The target was a DUF2442 domain-containing protein.

Target sequence: MTSKKIIERLQKQNWFVKCETEHEVALVLNACVDAKISWSHGASASCLPDLLLLKKPLFIEQNTEHGCGLRWDDLEPFRIGKNCEDITDWFFEELRNE

Starting nanobody, numbered sequentially rather than by an antibody scheme: QVQLQESGGGLVQAGGSLRLSCAASGSISNIIAMGWYRQAPGKEREFVAGISSSGNTNYADSVKGRFTISRDNAKNTVYLQMNSLKPEDTAVYYCAVLKQLGPAPGGRIGELENYWGQGTQVTVSS

This is the structural model for those sequences.
């Protein structure tokens, strides 16, 4: 169960998490399930992206410049220089402290 | 556990074709993706092609238009048709499977685990 601290940060939007493994992808998406955040096209965050065999790192983001909901990219994040915070280290450290 | 049996590698001249196969057996329920990686000497293992349980496919840019991945769900087998082969395609090709290990409570994603085959050598001579 995702901590309130993590849920509150995810719900403030404009973040990304860099995932080096499919395990890390699942951790981020499960936190998004708990935070009630869906993919941009409406599917639950528990619906894994097709083709998780893609090259890593895989970036999962919620960026209001692209509308509501989650998106992913298997290339370097092209919007991280705007209002989107890299929360990667914080996110995984907070999970370990639970 | 998932066991993976690869076949179809070999030596082929540039411009030629090969078809790789990978059959999955054992605890094969909840396989959500299958695919191929390759590793050339002195290089890191790189993604080649993948196919999801829903049939969606993806390819590395270096193989798009030349390689085709397909799946036979009845046999739990994935295939890689490799056409217009080039010397730079020379590598050990590994079958890969992504499995979701059981359901998690509350509609969450269960543990994900990767399984790898032993590899099959593909050599493309100029």
């Amino acid at each position: 169960m995702t901590s309130k601290k993590i849920i509150e940060r995810l719900q403030k939007q404009n973040w990304f998490v860099k995932c080096e493994t499919e395990h890390e992808v699942a951790l981020v998406l499960n936190a998004c399930v708990d935070a009630k955040i869906s993919w941009s096209h409406g599917a639950s965050a528990s619906c894994l992206p097709d083709l998780l065999l893609l090259k890593k790192p895989l970036f999962i983001e919620q960026n209001t410049e692209h509308g509501c909901g989650l998106r992913w990219d298997d290339l370097e994040p092209f919007r991280i220089g705007k209002n989107c915070e890299d929360i990667t280290d914080w996110f995984f450290e907070e999970l370990r402290n639970e | 556990q998932v066991q993976l049996q690869e076949s179809g590698g070999g030596l082929v001249q540039a411009g030629g074709s090969l078809r790789l196969s990978c059959a999955a057996s054992g605890s094969i329920s909840n396989i959500i993706a299958m695919g191929w990686y390759r590793q050339a000497p002195g290089k890191e293992r790189e993604f080649v092609a993948g196919i999801s349980s829903s049939g969606n496919t993806n390819y590395a840019d270096s193989v798009k238009g030349r390689f085709t991945i397909s799946r036979d769900n009845a046999k739990n087998t994935v295939y890689l048709q490799m056409n217009s082969l080039k010397p730079e395609d020379t590598a050990v090709y590994y079958c890969a499977v992504l499995k979701q290990l059981g359901p998690a409570p509350g509609g969450r994603i269960g543990e994900l685990e990767n399984y790898w085959g032993q590899g099959t050598q593909v050599t493309v001579s100029s």

All structures and binding effects here are computed predictions, and none was measured in an experiment.

The first trial, L112H, was predicted to impair binding relative to the starting design, which remained the baseline (the best design so far). L112, in the binder's CDR3, had rested against target E22, and the histidine variant could not be placed reliably on the target. Leucine can cover the hydrocarbon stem of a glutamate, and a flat, polar ring may have suited that job less well.

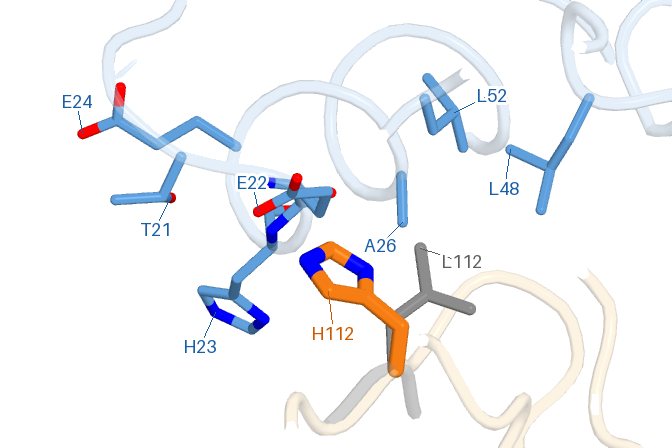
L112H laid onto the earlier design's pose near target E22, H23 and A26, with the old side chain gray, the new one orange and target residues blue. These views use one predicted model apiece and draw its polar contacts as dashes; some don't hold up in repeat predictions, and the text doesn't count them.

Against the baseline, the T57R/R108L/L112S variant was predicted to bind more weakly. In the binder, T57 of CDR2 had only grazed target L51, while R108 of CDR3 had lain against target N30 and formed a salt bridge with D34. The variant had no dependable pose. Leucine cannot pair with a carboxylate and serine offers little to cover E22, so either CDR3 substitution could have contributed.

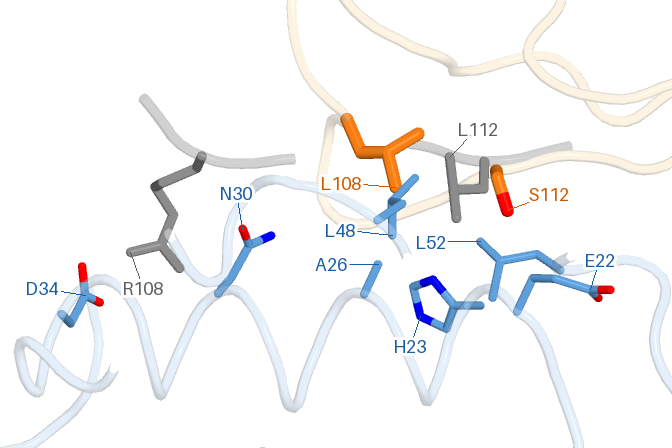
R108L and L112S laid onto the earlier design's pose, with target E22, N30 and D34.

Next came N56H/G107Y/I109N: a worse binder by prediction. The binder's N56 had hydrogen-bonded to target D50, and its G107 backbone to target S46. I109 had nestled among target A26, L29, N30, S46 and L48, with a backbone hydrogen bond to N30. The variant's placement was uncertain. A polar amide in that largely nonpolar spot was a plausible cause, though the other substitutions could not be excluded.

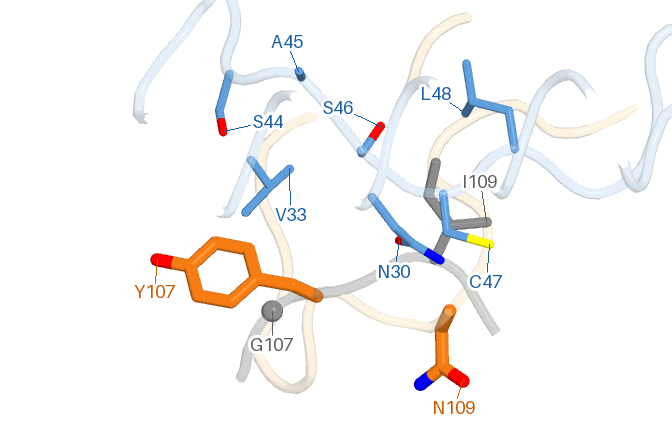
I109N and G107Y beside target N30, V33, S46 and L48.

Carrying A33S/N58F/I109F, the nanobody was predicted to be a weaker binder than the baseline. Its A33, in CDR1, had touched target L53, and its N58, in CDR2, had leaned on target L51 and L54. No trustworthy complex emerged. Phenylalanine kept position 109 hydrophobic but may have been too bulky for the space isoleucine filled.

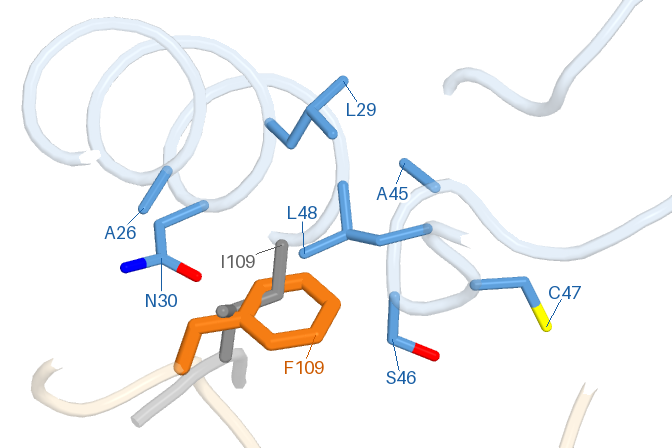
I109F among target A26, L29, N30 and L48.

When G107N was introduced, predicted binding was left essentially unchanged, and glycine stayed. The hydrogen bond to target S46 survived, as one made through the binder's backbone can when the side chain changes. The asparagine added no contact, and elsewhere the binder's S54 lost its hydrogen bond to target D50 with no evident cost.

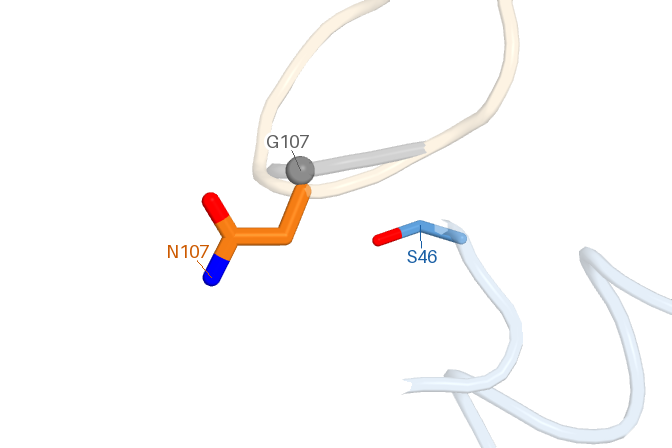
G107N next to target S46.

The computed call for R108N was a loss. Arginine had spanned target N30 and D34, whereas the asparagine variant had no well-defined position on the target. Asparagine can donate hydrogen bonds, but it was perhaps too small to cover N30 while also reaching the carboxylate of D34.

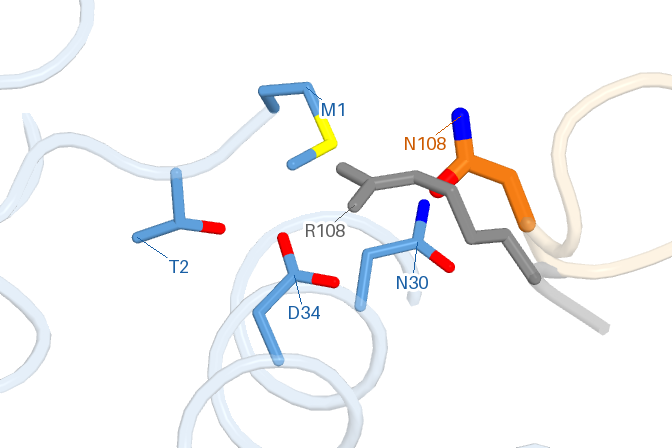
R108N with target N30 and D34.

G50R was predicted to impair binding. The binder's G50, in CDR2, had made no consistent contact, and the arginine variant could not be docked convincingly. A glycine without contacts may still be useful for the room it leaves, and here a long, charged side chain may have crowded the target's loop around L53 and L54.

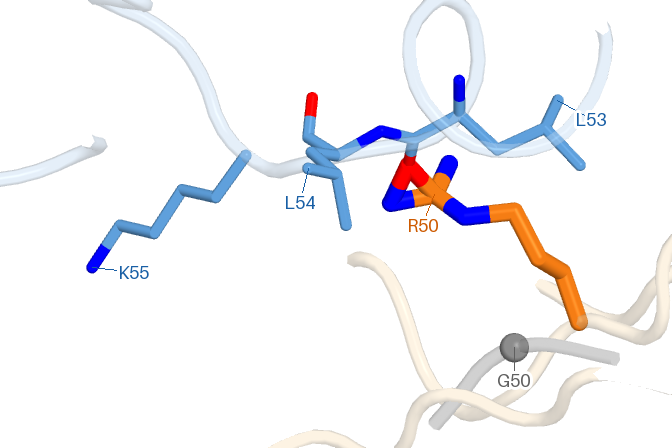
G50R near target L53, L54 and K55.

The S54T/N58F/I109F variant was expected to bind less tightly than the baseline. The binder's S54 had hydrogen-bonded to target D50, a role threonine could in principle keep. As with A33S/N58F/I109F, the pose was unresolved. That cast suspicion on the shared phenylalanines, without showing whether position 58, position 109 or both were responsible.

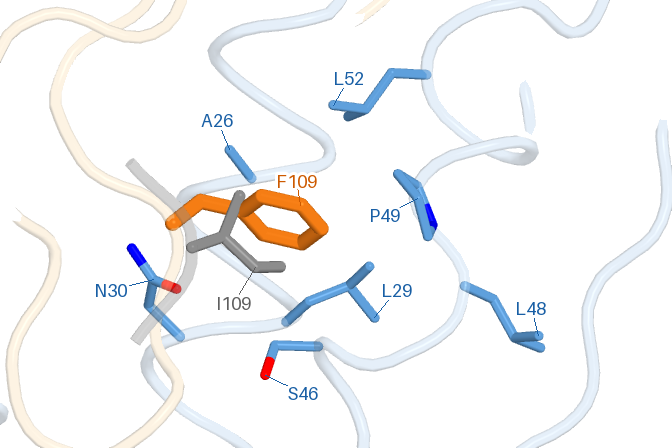
I109F with target A26, L29, N30, L48 and L52.

Then R108H: a better binder by prediction, and the new baseline. Histidine kept the contact with target N30, exchanged the salt bridge to D34 for a hydrogen bond, and also settled against V33. A full charge pair was evidently not required. The likely advantage over both arginine and asparagine was a ring that could lie on the helix surface while presenting a polar edge to D34.

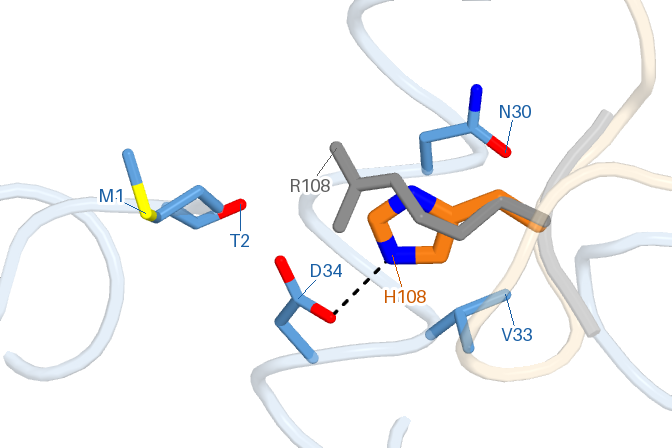
R108H against target N30, V33 and D34.

With S54F/N56Q/Y59W, the nanobody was predicted to bind about as well as the baseline, and the set was not kept. In CDR2, S54 and N56 had hydrogen-bonded to target D50, and the Y59 backbone to target K55. Their replacements only brushed those residues, with Q56 also skimming target L51. These hydrogen bonds appeared dispensable, perhaps because exposed polar groups can bond to water instead.

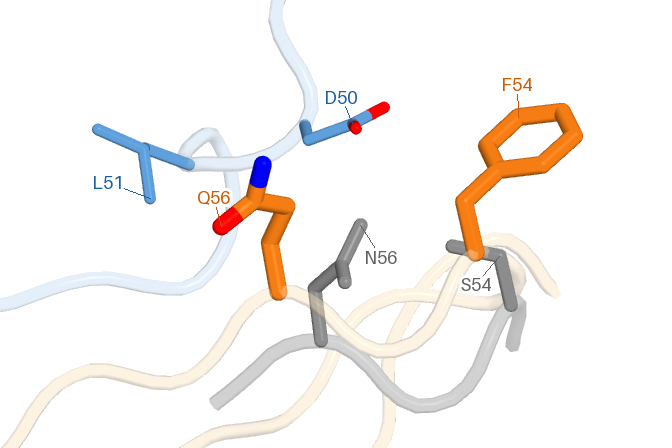
N56Q and S54F beside target D50 and L51.

When A33N/S52G/N114R was introduced, predicted binding improved, and this variant became the baseline. The binder's A33 had by now been resting on target L54. N33 kept that contact and added hydrogen bonds to the target backbone at D50 and L52. The binder's S52 had hydrogen-bonded to target D50, whereas G52 made only glancing contact with D50 and L51, and the binder's S54 gained a backbone hydrogen bond to D50.

In CDR3, N114 had hydrogen-bonded to target E22. R114 made a salt bridge there and also bonded to the backbone of target L53, although it came close to the like-charged target K56. Both new side chains suited a loop with backbone groups available for bonding, but this trial could not divide the credit among the substitutions.

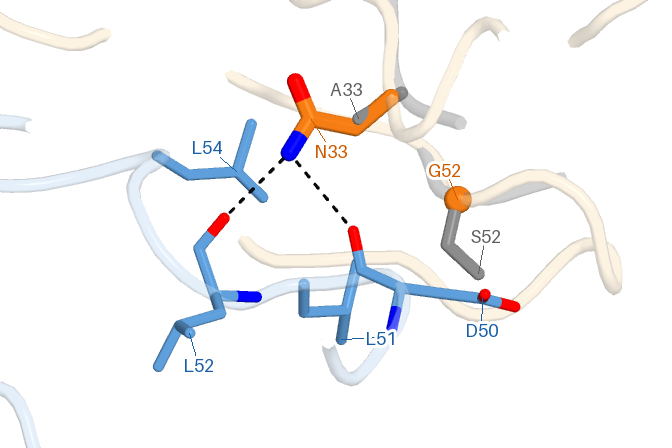
A33N and S52G with target D50, L51, L52 and L54, the old binder laid onto the new pose.

The predicted call for S53Y was a loss. The binder's S53, in CDR2, had hydrogen-bonded to target D50, which tyrosine did only through its backbone. The binder's N33 also lost its bond to the backbone of target L52. The large ring may have disturbed the fit of the neighboring loops as well as removing a well-placed hydroxyl.

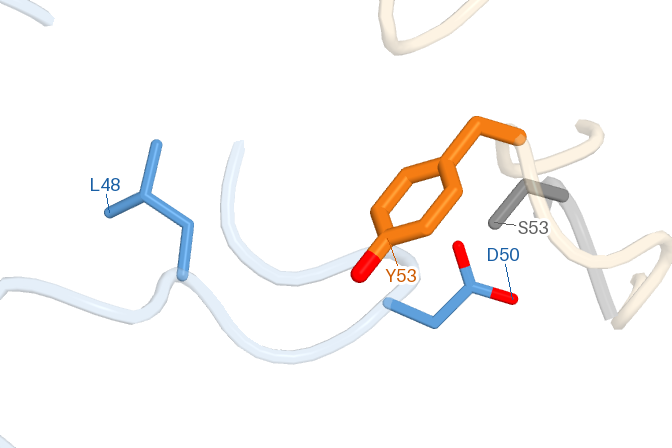
S53Y near target L48 and D50.

N33S/Q100P/H108R was predicted to impair binding severely. Unlike N33, the binder's S33 made no lasting contact, and P100 gave up the faint touch that Q100, in CDR3, had on target L48. R108 recovered the salt bridge to target D34 but lacked histidine's contact with V33. The binder's Y37 and R114 also lost their bonds to the target backbone at L54 and L53, respectively. A new backbone bond from binder S53 to target D50, and the separation of R114 from target K56, did not compensate. The hold on the target's leucine-rich loop seemed to have loosened broadly.

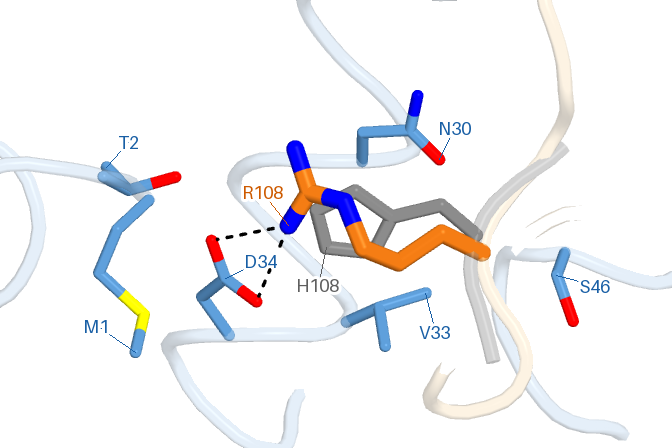
H108R with target N30, V33 and D34.

Compared with the baseline, the N33D/G50D/L98I variant was predicted to bind far more weakly, and its pose could not be established. The binder's G50 had lain just within reach of target L54, and its L98, in CDR3, against target E22 and L53. Aspartate cannot donate hydrogen bonds as N33 could, and the added negative charges may have been unwelcome near the target's leucines and its own D50. Isoleucine's different branching could also have mattered.

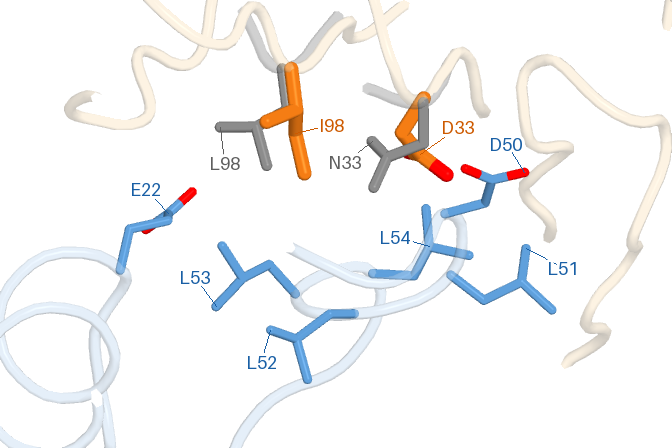
N33D and L98I laid onto the earlier design's pose, with target E22, D50, L52, L53 and L54.

Next, Q100D/I109F/E111G: a much worse binder by prediction, with no reliable binding geometry. The binder's Q100 had scarcely met target L48, and E111 had no regular partner, while I109 had sat among target A26, L29, S46 and L48. Crowding by phenylalanine was again a reasonable guess, although a glycine at 111 might also have made CDR3 too flexible.

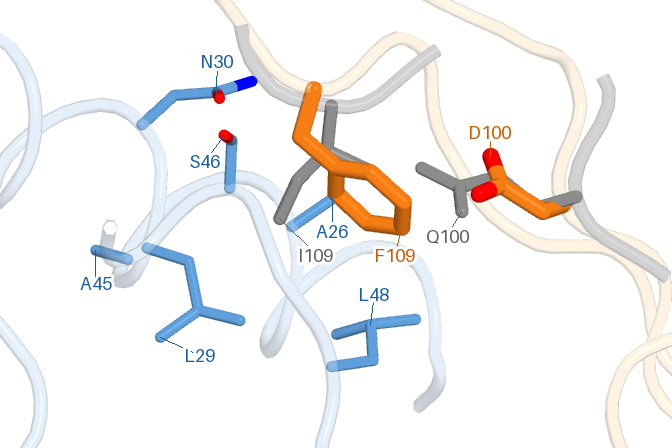
I109F and Q100D near target A26, L29, S46 and L48.

Carrying G52S, the nanobody was expected to be a weaker binder than the baseline. The restored serine hydrogen-bonded to target D50 and touched target L53, and R114 no longer sat near target K56. However, the binder's S54 lost its backbone bond to D50. This reversion showed that the predictions preferred glycine in this background despite its sparser contacts, possibly because it let the CDR2 backbone approach D50 more favorably.

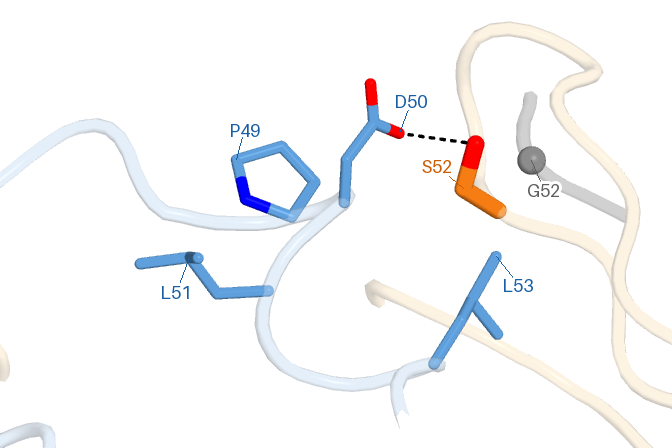
G52S with target P49, D50, L51 and L53.

When G52Y/L98G/R114F was introduced, predicted binding was greatly weakened, and no credible pose remained. Tyrosine put a large ring where even serine had been unfavorable. Glycine removed the L98 side chain that had met target E22 and L53, and phenylalanine could make neither R114's salt bridge to E22 nor its hydrogen bond to the target backbone. Any of these could have been costly.

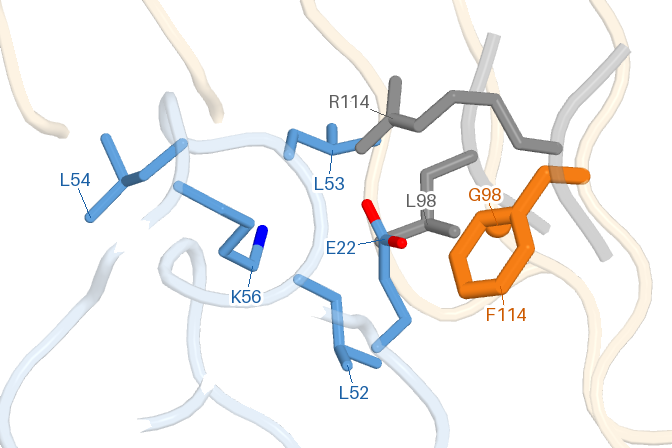
R114F and L98G near target E22, L52, L53 and K56.

The computed call for S53L/H108R/I109F was a large loss, and the variant's position on the target was unclear. Leucine at binder position 53 lacked the hydroxyl that had bonded to target D50. Arginine undid the favorable histidine that had met target N30, V33 and D34, and phenylalanine once more replaced the well-seated I109. Their separate effects could not be told apart.

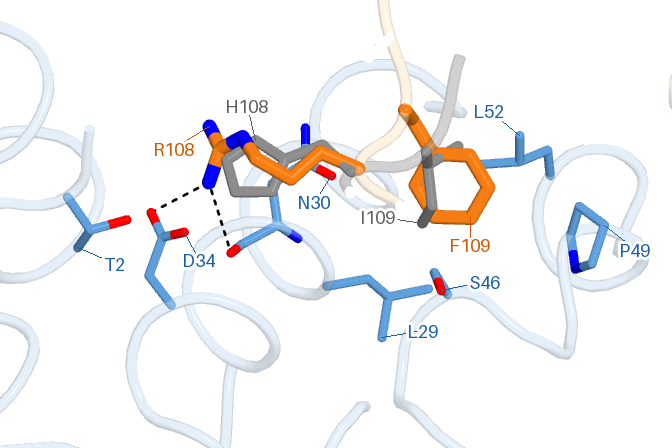
I109F and H108R with target L29, N30, D34 and S46.

A104G/P105S/E111P was predicted to improve binding, and it became the baseline. None of these CDR3 positions made steady contact with the target before or after, so contacts did not explain the gain. Moving a proline and adding a glycine changes which shapes a loop can adopt, and this may have helped present H108 and I109.

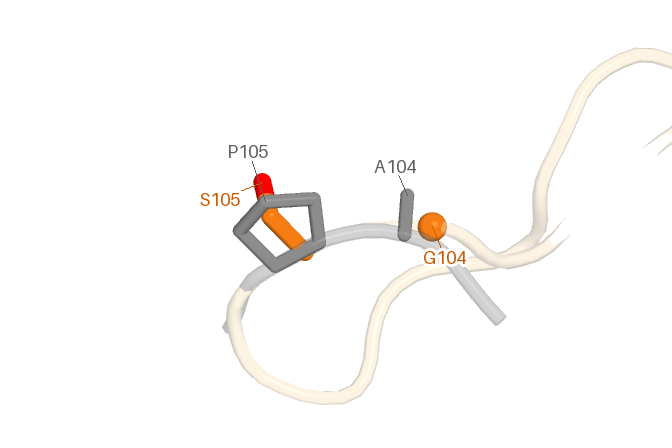
A104G and P105S, with no target residue close enough to be drawn.

That variant was the best overall, combining R108H, A33N/S52G/N114R and A104G/P105S/E111P. It was predicted to bind far better than the starting nanobody, and its interface was modelled with confidence.

Final sequence: QVQLQESGGGLVQAGGSLRLSCAASGSISNIINMGWYRQAPGKEREFVAGIGSSGNTNYADSVKGRFTISRDNAKNTVYLQMNSLKPEDTAVYYCAVLKQLGPGSGGHIGPLERYWGQGTQVTVSS

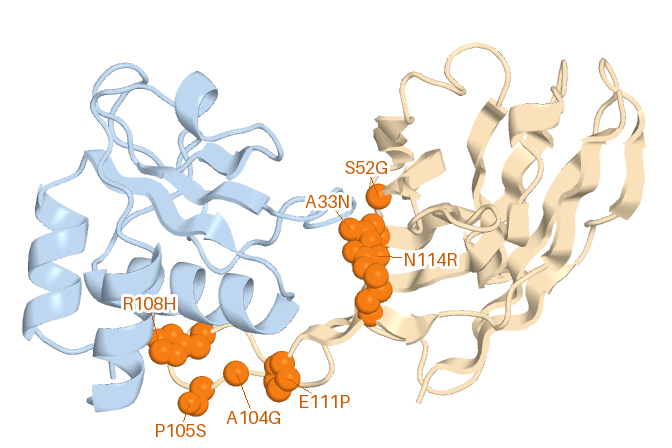
The whole final complex, with the target pale blue, the binder pale orange and the side chains that differ from the start as orange spheres.

Taken together, the predictions favored a binder that engaged both the target's helix from E22 to D34 and its loop from S46 to K55. On the helix side, they favored histidine at binder position 108, lying against target N30 and V33 and bonding to D34. Next to it, I109 filled the space by target L29, S46 and L48, while the backbones of binder residues 107 and 109 bonded to target S46 and N30. Target E22 was best served by L98 and L112 as nonpolar neighbors, with R114 as a charge partner.

Along the target loop, the preferred design combined hydrogen bonds to the backbone, from binder N33, Y37 and R114, with nonpolar contact, from binder I32 on target L48 and F47 on target L54 and K55. Around target D50, the predictions favored small residues, especially glycine at binder position 52 and serine at 53, while positions 54 and 56 tolerated larger ones. The support for N33, R114 and the proline and glycine changes in CDR3 came only from grouped substitutions.

The clearest things to avoid were arginine at binder position 50, serine at 52 in the improved design, tyrosine at 53, asparagine at 108 and histidine at 112, each predicted to weaken binding on its own. Every variant that replaced I109 also fared worse, though always alongside other substitutions, so keeping isoleucine there was the cautious choice.